The target is a retrotransposon gag domain-containing protein from Neoptera, possibly just one domain of it.

Target sequence: MEFKPPANLSLQGNLSENWRKFRQNFEIYLKASDKSTKDDETKIAIQLNIIGEDAVEVYNTFTLSETDMVSFPAVLKAFDDHCSPKKNIVFERFKFFSRVQQEGEGFDQFLTDIKKLSKSCEFGLLSDEMVRDRIVLGIYDKVMQERLLRVEDLDLAKAVNLCRAAEISNIKQTVTHSGRIVKLPNKFKDYFM

Starting binder: DDDELDKQIKSLKIFLKKYQKMFKKYEKSGDDDDEEKEAKKQLKEIIKDIQRLIKILERRKRQ

Modelled complex:
Amino acid sequence: MEFKPPANLSLQGNLSENWRKFRQNFEIYLKASDKSTKDDETKIAIQLNIIGEDAVEVYNTFTLSETDMVSFPAVLKAFDDHCSPKKNIVFERFKFFSRVQQEGEGFDQFLTDIKKLSKSCEFGLLSDEMVRDRIVLGIYDKVMQERLLRVEDLDLAKAVNLCRAAEISNIKQTVTHSGRIVKLPNKFKDYFM
Amino acid sequence: DDDELDKQIKSLKIFLKKYQKMFKKYEKSGDDDDEEKEAKKQLKEIIKDIQRLIKILERRKRQ
């Protein structure tokens, strides 16, 4: 009778819990299929075959010594360390780098969410630069994006101020008595001239 | 759906290129205090994470 292998490791959701479940089920699978006593390289190969392609790409980023690369306990520890709550940084960084301003979303709501996401990313001294870059590459208003890209020595404070000012100028669409939308004058023309 | 994956991959590649250039600039600086050493380490890890994410997304696009 063939024993069912565990499902692939999901990198989505709670990585620490997903890894705990995968590891437990994989160790049960090895015992139930009479493979617990195989050499470590065989057990590593079985694990990588079952764990899924996304998790194999994670494995390929581990910096393991030649001795650790052929040690099943060392490979398990490397996944433990990567998937620990302290090491969920990759998932949090993915969420951060994927966040863009949606149509109709206010800039301050976008900025607040980016800052919230960045707190879990351990950017350290780079935090303001990362937030600035996420704003520039993620802002919905492409005219504003083009302007931000032209600013020399753009810092986070300037990026925020420019985006807020542009939003105020663009928010005011006046609906006339007849229901027509009237665009506001381009105040930026006066400001830069 | 495939358009969304392409947009994500393109965006990550723009970040990757920028941060690789920033990291090379840090390598040329020979006088690092403890905070600059930590920033370099964090930047190297961020670059690796972006590279990993690009590979994951490119693989999903093929499926």

The structures and binding effects here all come from a prediction model, so treat them as presumably sensible guesses rather than measurements.

The first design combines F15L and L53F. The binder's Phe15, on helix 1, rests against target Phe97, Asp133, Arg134 and Leu137, while Leu53, on helix 2, meets target Phe94. Predicted affinity decreases, and the model cannot place the binder reliably. Shrinking such a well-connected ring is a plausible cause, but the two effects cannot be separated here.

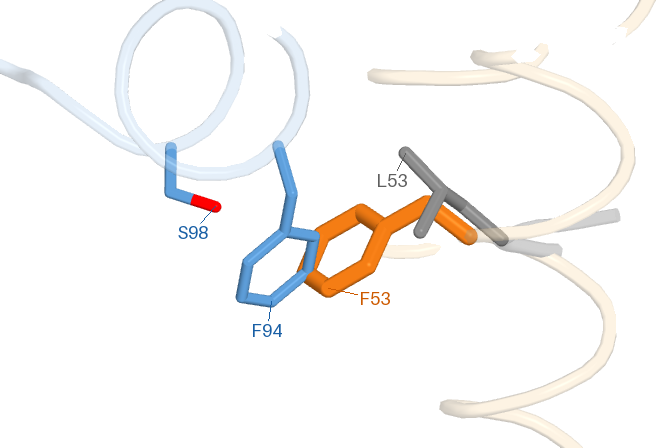
L53F overlaid on the earlier pose near target Phe94 and Ser98, with the old side chain gray, the new one orange and target residues blue. Here and below, any dashes link polar atoms that lie close in one sampled model; the discussion ignores those that don't recur across predictions.

Design 2 makes I56R on helix 2, where the isoleucine only grazes target Glu57. The result is a large decrease in predicted affinity. No dependable pose emerges, and so faint an original contact does not explain the loss.

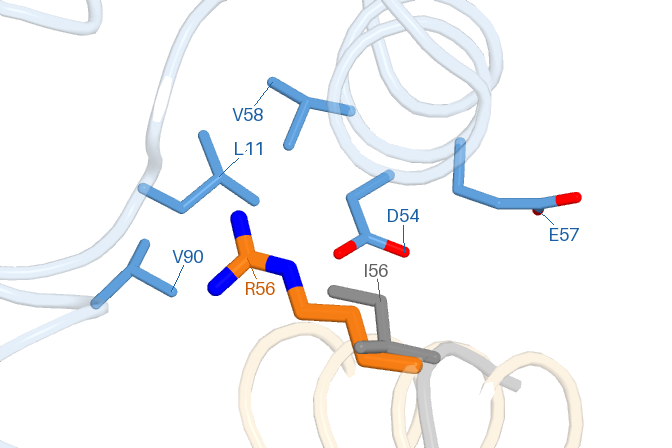
I56R overlaid on the earlier pose, with target Asp54, Glu57, Val58 and Val90.

Design 3 pairs Y19E with R59K. Tyr19, on helix 1, lies against target Phe97 and Met130 and hydrogen-bonds to Asp133; Arg59 just brushes target Glu57. Predicted affinity falls sharply, leaving the pose uncertain. Y19E is the likelier culprit, since it removes a ring and brings negative charge toward an aspartate, though it is not tested alone.

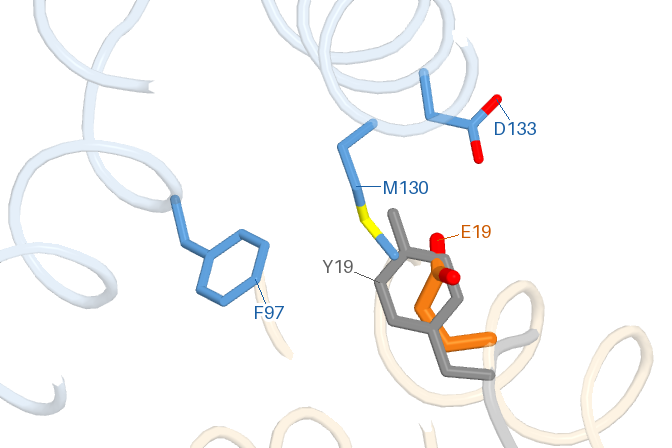
Y19E with target Phe97, Met130 and Asp133.

Next come M22L and E35D. Met22, on helix 1, lightly touches target Leu126 and Glu129, and Glu35, on helix 2, leans on target Leu125. Predicted affinity goes down. With no trustworthy pose, it is unclear which of these conservative substitutions matters.

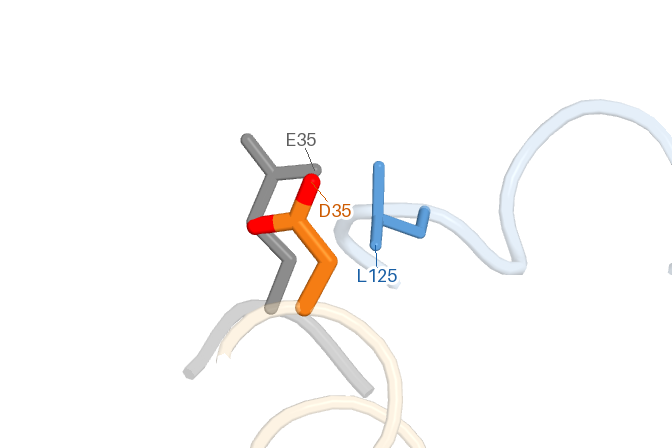
E35D overlaid on the earlier pose beside target Leu125.

Design 5, Y19G, removes the side chain that contacts target Phe97, Met130 and Asp133. A steep drop in predicted affinity follows, again without a settled pose. Glycine offers neither packing nor a side-chain hydrogen bond, and it also tends to destabilize helices.

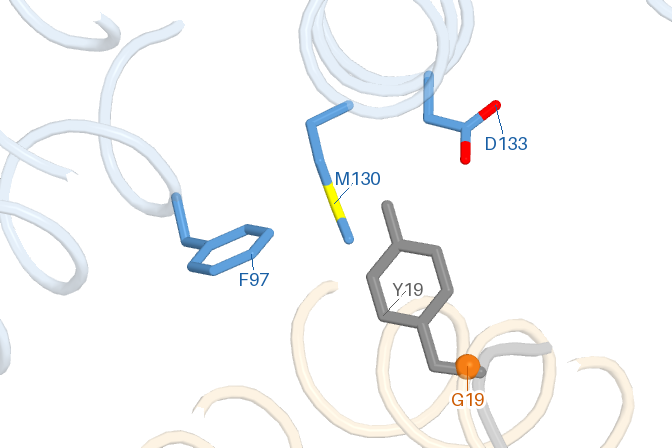
Y19G overlaid on the earlier pose, with target Phe97, Met130 and Asp133.

Y19F keeps that ring and deletes only the hydroxyl that bonds to target Asp133. Predicted affinity decreases greatly, and the binder's placement is unreliable. The ring alone seems insufficient, which points to the hydrogen bond as an important anchor.

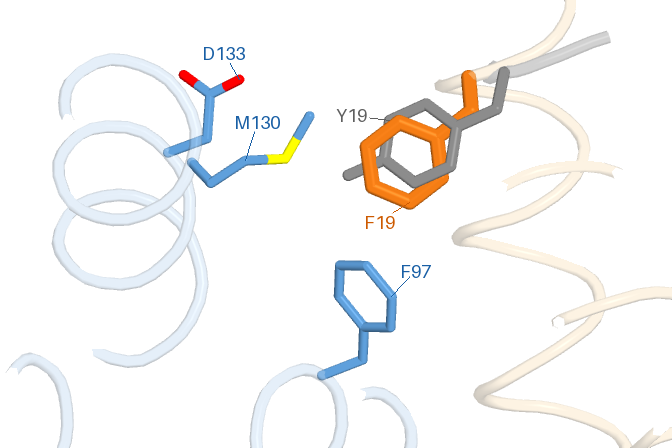
Y19F with target Phe97, Met130 and Asp133.

Design 7 tries R52L on helix 2, where the arginine makes only glancing contact with target Val90. Predicted affinity increases, making this the best design so far. Leu52 settles against Val90, and a nonpolar side chain probably suits that neighbor better than a flexible, charged one.

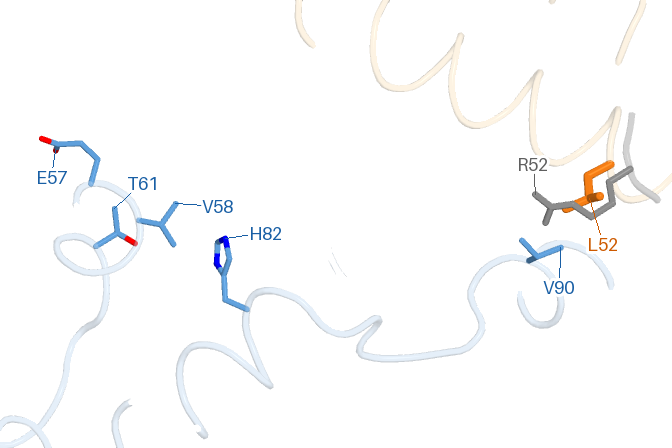
R52L with target Glu57, Val58, Thr61, His82 and Val90.

With R52L carried forward, design 8 adds L53F. Leu53 at this point touches target Val90 and Phe94. Predicted affinity rises substantially, so the substitution stays. Phe53 keeps both contacts and also reaches target Arg93 and Phe97, suggesting that the broader ring fills this aromatic patch better. The interface shifts too: the binder's Glu35, Ile46 and Asp49 gain contacts with target Leu125, Phe97 and Val90 respectively, while Leu52 loses its packing with Val90 and Gln42 its contacts with target Gly124 and Leu125. The result casts more suspicion on F15L in design 1, although that design also lacked R52L.

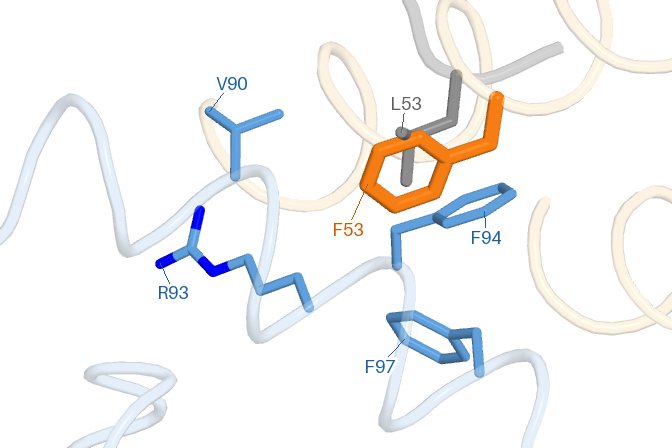
L53F with target Val90, Arg93, Phe94 and Phe97.

Design 9 makes L43V on helix 2, shortening the side chain that sits against Leu126 of the target. Predicted affinity drops a long way. Val43 hardly reaches Leu126. The binder's Tyr19 and Met22 pick up that residue instead, but Tyr19 and Ile46 both lose target Phe97. Leucine's reach probably helps hold the helices in position.

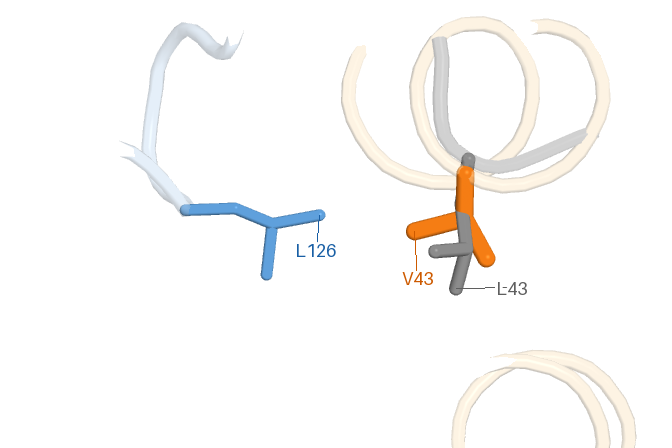
L43V beside target Leu126, with the old binder overlaid on the new pose.

Design 10 combines E35D and A39Q on helix 2. Glu35 contacts target Leu125, and Ala39 skims target Leu126. There is essentially no change in predicted affinity, and neither is kept. Asp35 has no steady partner, while Gln39 now meets Leu125, so one contact may simply replace the other.

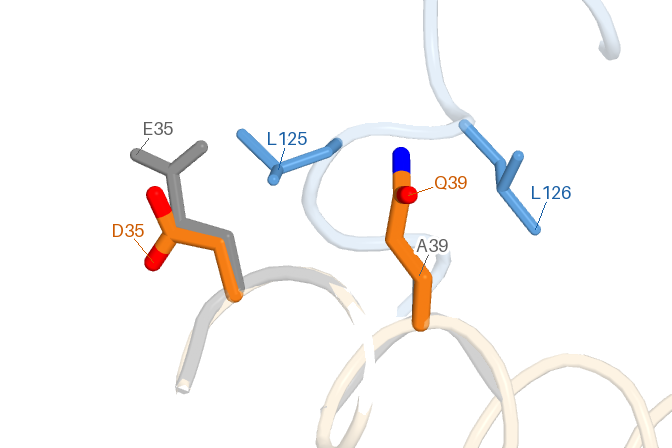
A39Q and E35D near target Leu125 and Leu126, with the old binder overlaid on the new pose.

Y19K puts a positive charge in place of the tyrosine that touches target Phe97 and Met130 and bonds to Asp133. Predicted affinity is much lower. Lys19 forms salt bridges with target Glu129 and Asp133 and still touches Met130, but it sits near the like-charged target Arg132, and both it and binder Ile46 are out of contact with Phe97. Taken together, the variants suggest this position needs a ring and a hydrogen-bond donor in one side chain.

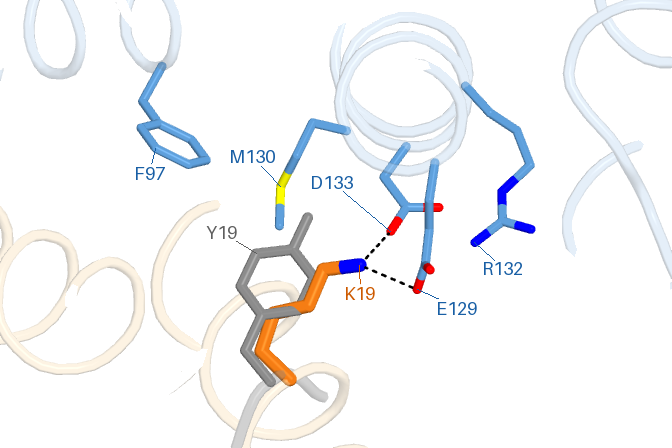
Y19K with target Phe97, Glu129, Met130, Arg132 and Asp133.

Design 12, I50V, trims one carbon from a helix 2 residue resting on target Phe97. This decreases predicted affinity. Val50 still touches the ring, but binder Ile46 no longer does, and Tyr19 loses its hydrogen bond to target Asp133. The extra carbon may support the fit of the surrounding residues.

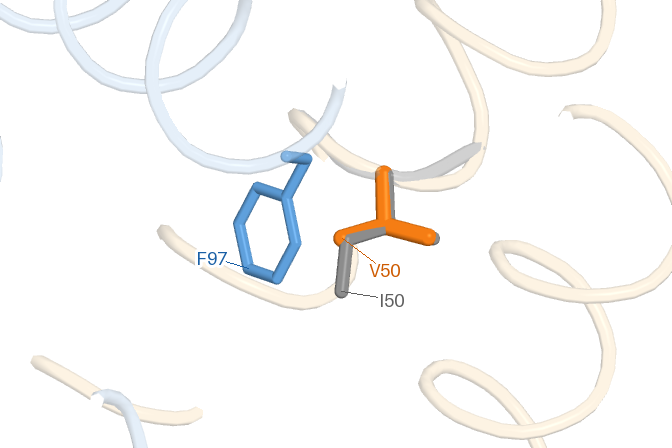
I50V beside target Phe97, with the old binder overlaid on the new pose.

L43D replaces the leucine facing target Leu126 with an acid. Predicted affinity decreases steeply, and no convincing pose is found. Aspartate is short, like valine, and also costly to bury, so both results fit a need for a longer hydrophobic side chain.

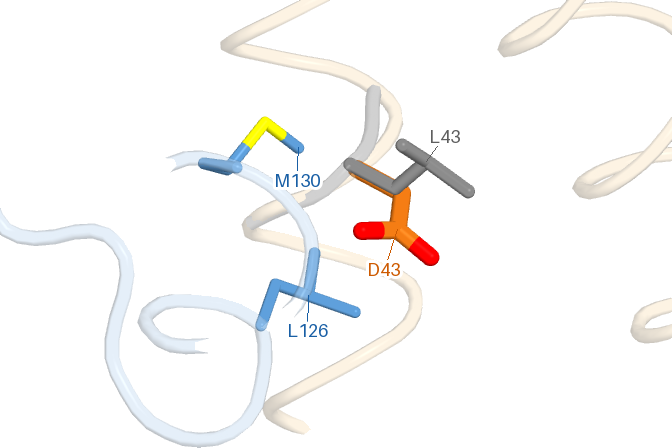
L43D overlaid on the earlier pose, with target Leu126 and Met130.

Design 14 brings in S11D and Q42T. Ser11, on helix 1, is in marginal contact with target Arg134 and Leu137, and Gln42, on helix 2, hovers along the target loop from Glu122 to Leu125 and the adjoining Leu126. Predicted affinity increases, and both join the best design so far. Asp11 forms a salt bridge with Arg134, and Thr42 nestles against target Phe123 and Leu126. Elsewhere, binder Gln8 gains a hydrogen bond to target Ser98 and Glu45 a salt bridge with target Arg93, though Phe53 slips off Phe97. Charge pairing and closer packing could each help, so neither substitution gets sole credit.

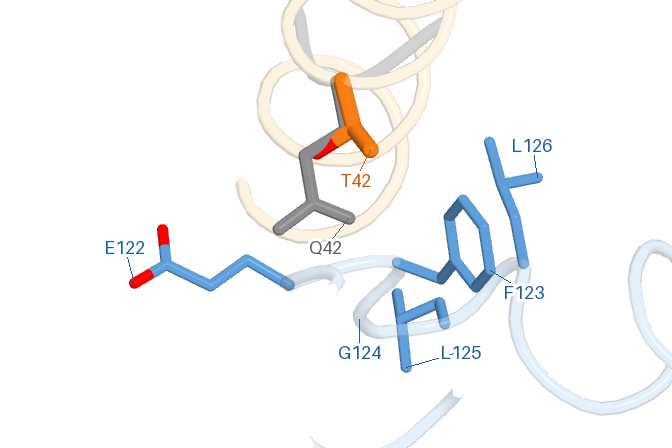
Q42T with target Glu122, Phe123, Gly124, Leu125 and Leu126.

Design 15 tests E35D alone, shortening the acid that leans on target Leu125. Predicted affinity holds roughly steady, so Glu35 stays. Asp35 still reaches Leu125, although the bond from binder Gln8 to target Ser98 disappears. Either length seems acceptable, which hints that M22L was the problem in design 4, on a different background.

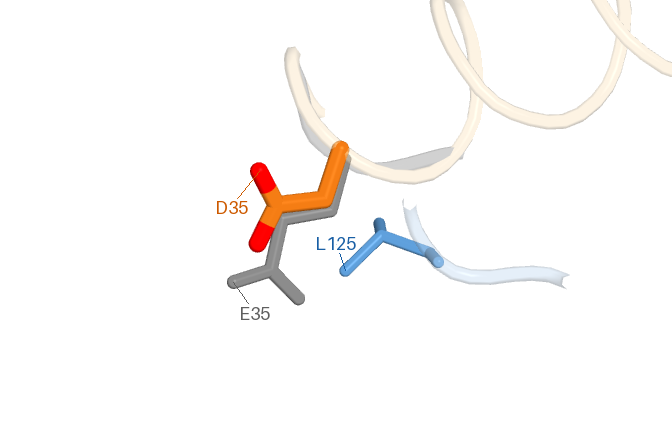
E35D beside target Leu125, with the old binder overlaid on the new pose.

Design 16 pairs L12M with E35D. Leu12, on helix 1, touches target Phe97, and Glu35 again target Leu125. Predicted affinity is about the same, and neither is adopted. Met12 reaches target Phe94 as well as Phe97, Asp35 keeps Leu125, and Gln8 again loses its hydrogen bond. The added contact brings no evident benefit.

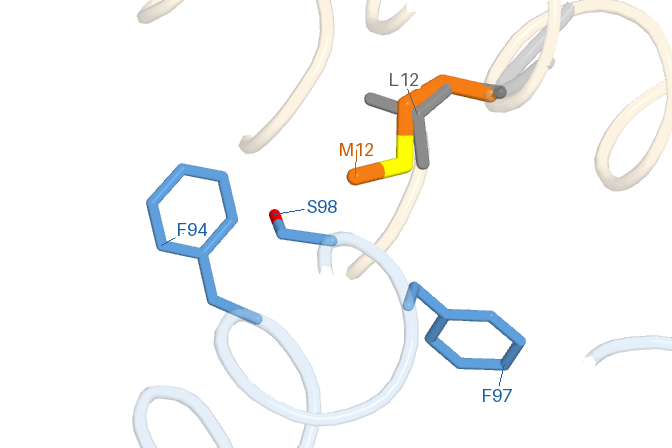
L12M near target Phe94, Phe97 and Ser98, with the old binder overlaid on the new pose.

The best overall is design 14, carrying S11D, Q42T, R52L and L53F. Its interface is modelled with confidence, and its predicted affinity is far above that of the starting binder.

Final sequence: DDDELDKQIKDLKIFLKKYQKMFKKYEKSGDDDDEEKEAKKTLKEIIKDIQLFIKILERRKRQ

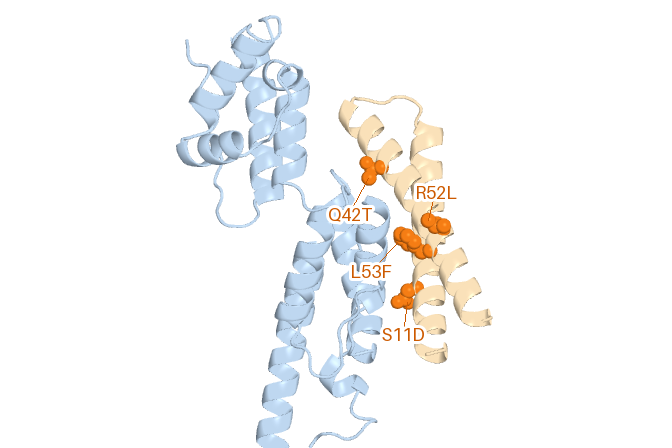
The whole final complex, with the target pale blue, the binder pale orange and side chains that differ from the start as orange spheres.

For this target, the predictions favor a well-filled hydrophobic center around its Phe97, supplied by the binder's Leu12, Phe15, Tyr19, Ile46 and Ile50. Position 19 prefers tyrosine, whose hydroxyl also bonds to target Asp133. On one side, they favor an aromatic ring at 53 against target Val90, Arg93 and Phe94, with leucine over arginine at 52. On the other, they favor leucine at 43 against target Leu126.

Around this center, the best model pairs binder Asp11 with target Arg134, Lys18 with Asp133, and Glu45 and Asp49 with Arg93, though none of these salt bridges is tested in isolation. Asp11 and Thr42 are supported only as a pair, and position 35 accepts either acid. The predictions argue against shortening 43 or 50, placing an acid at 43 or arginine at 56, and giving up either the ring or the hydroxyl at 19, even in exchange for new salt bridges.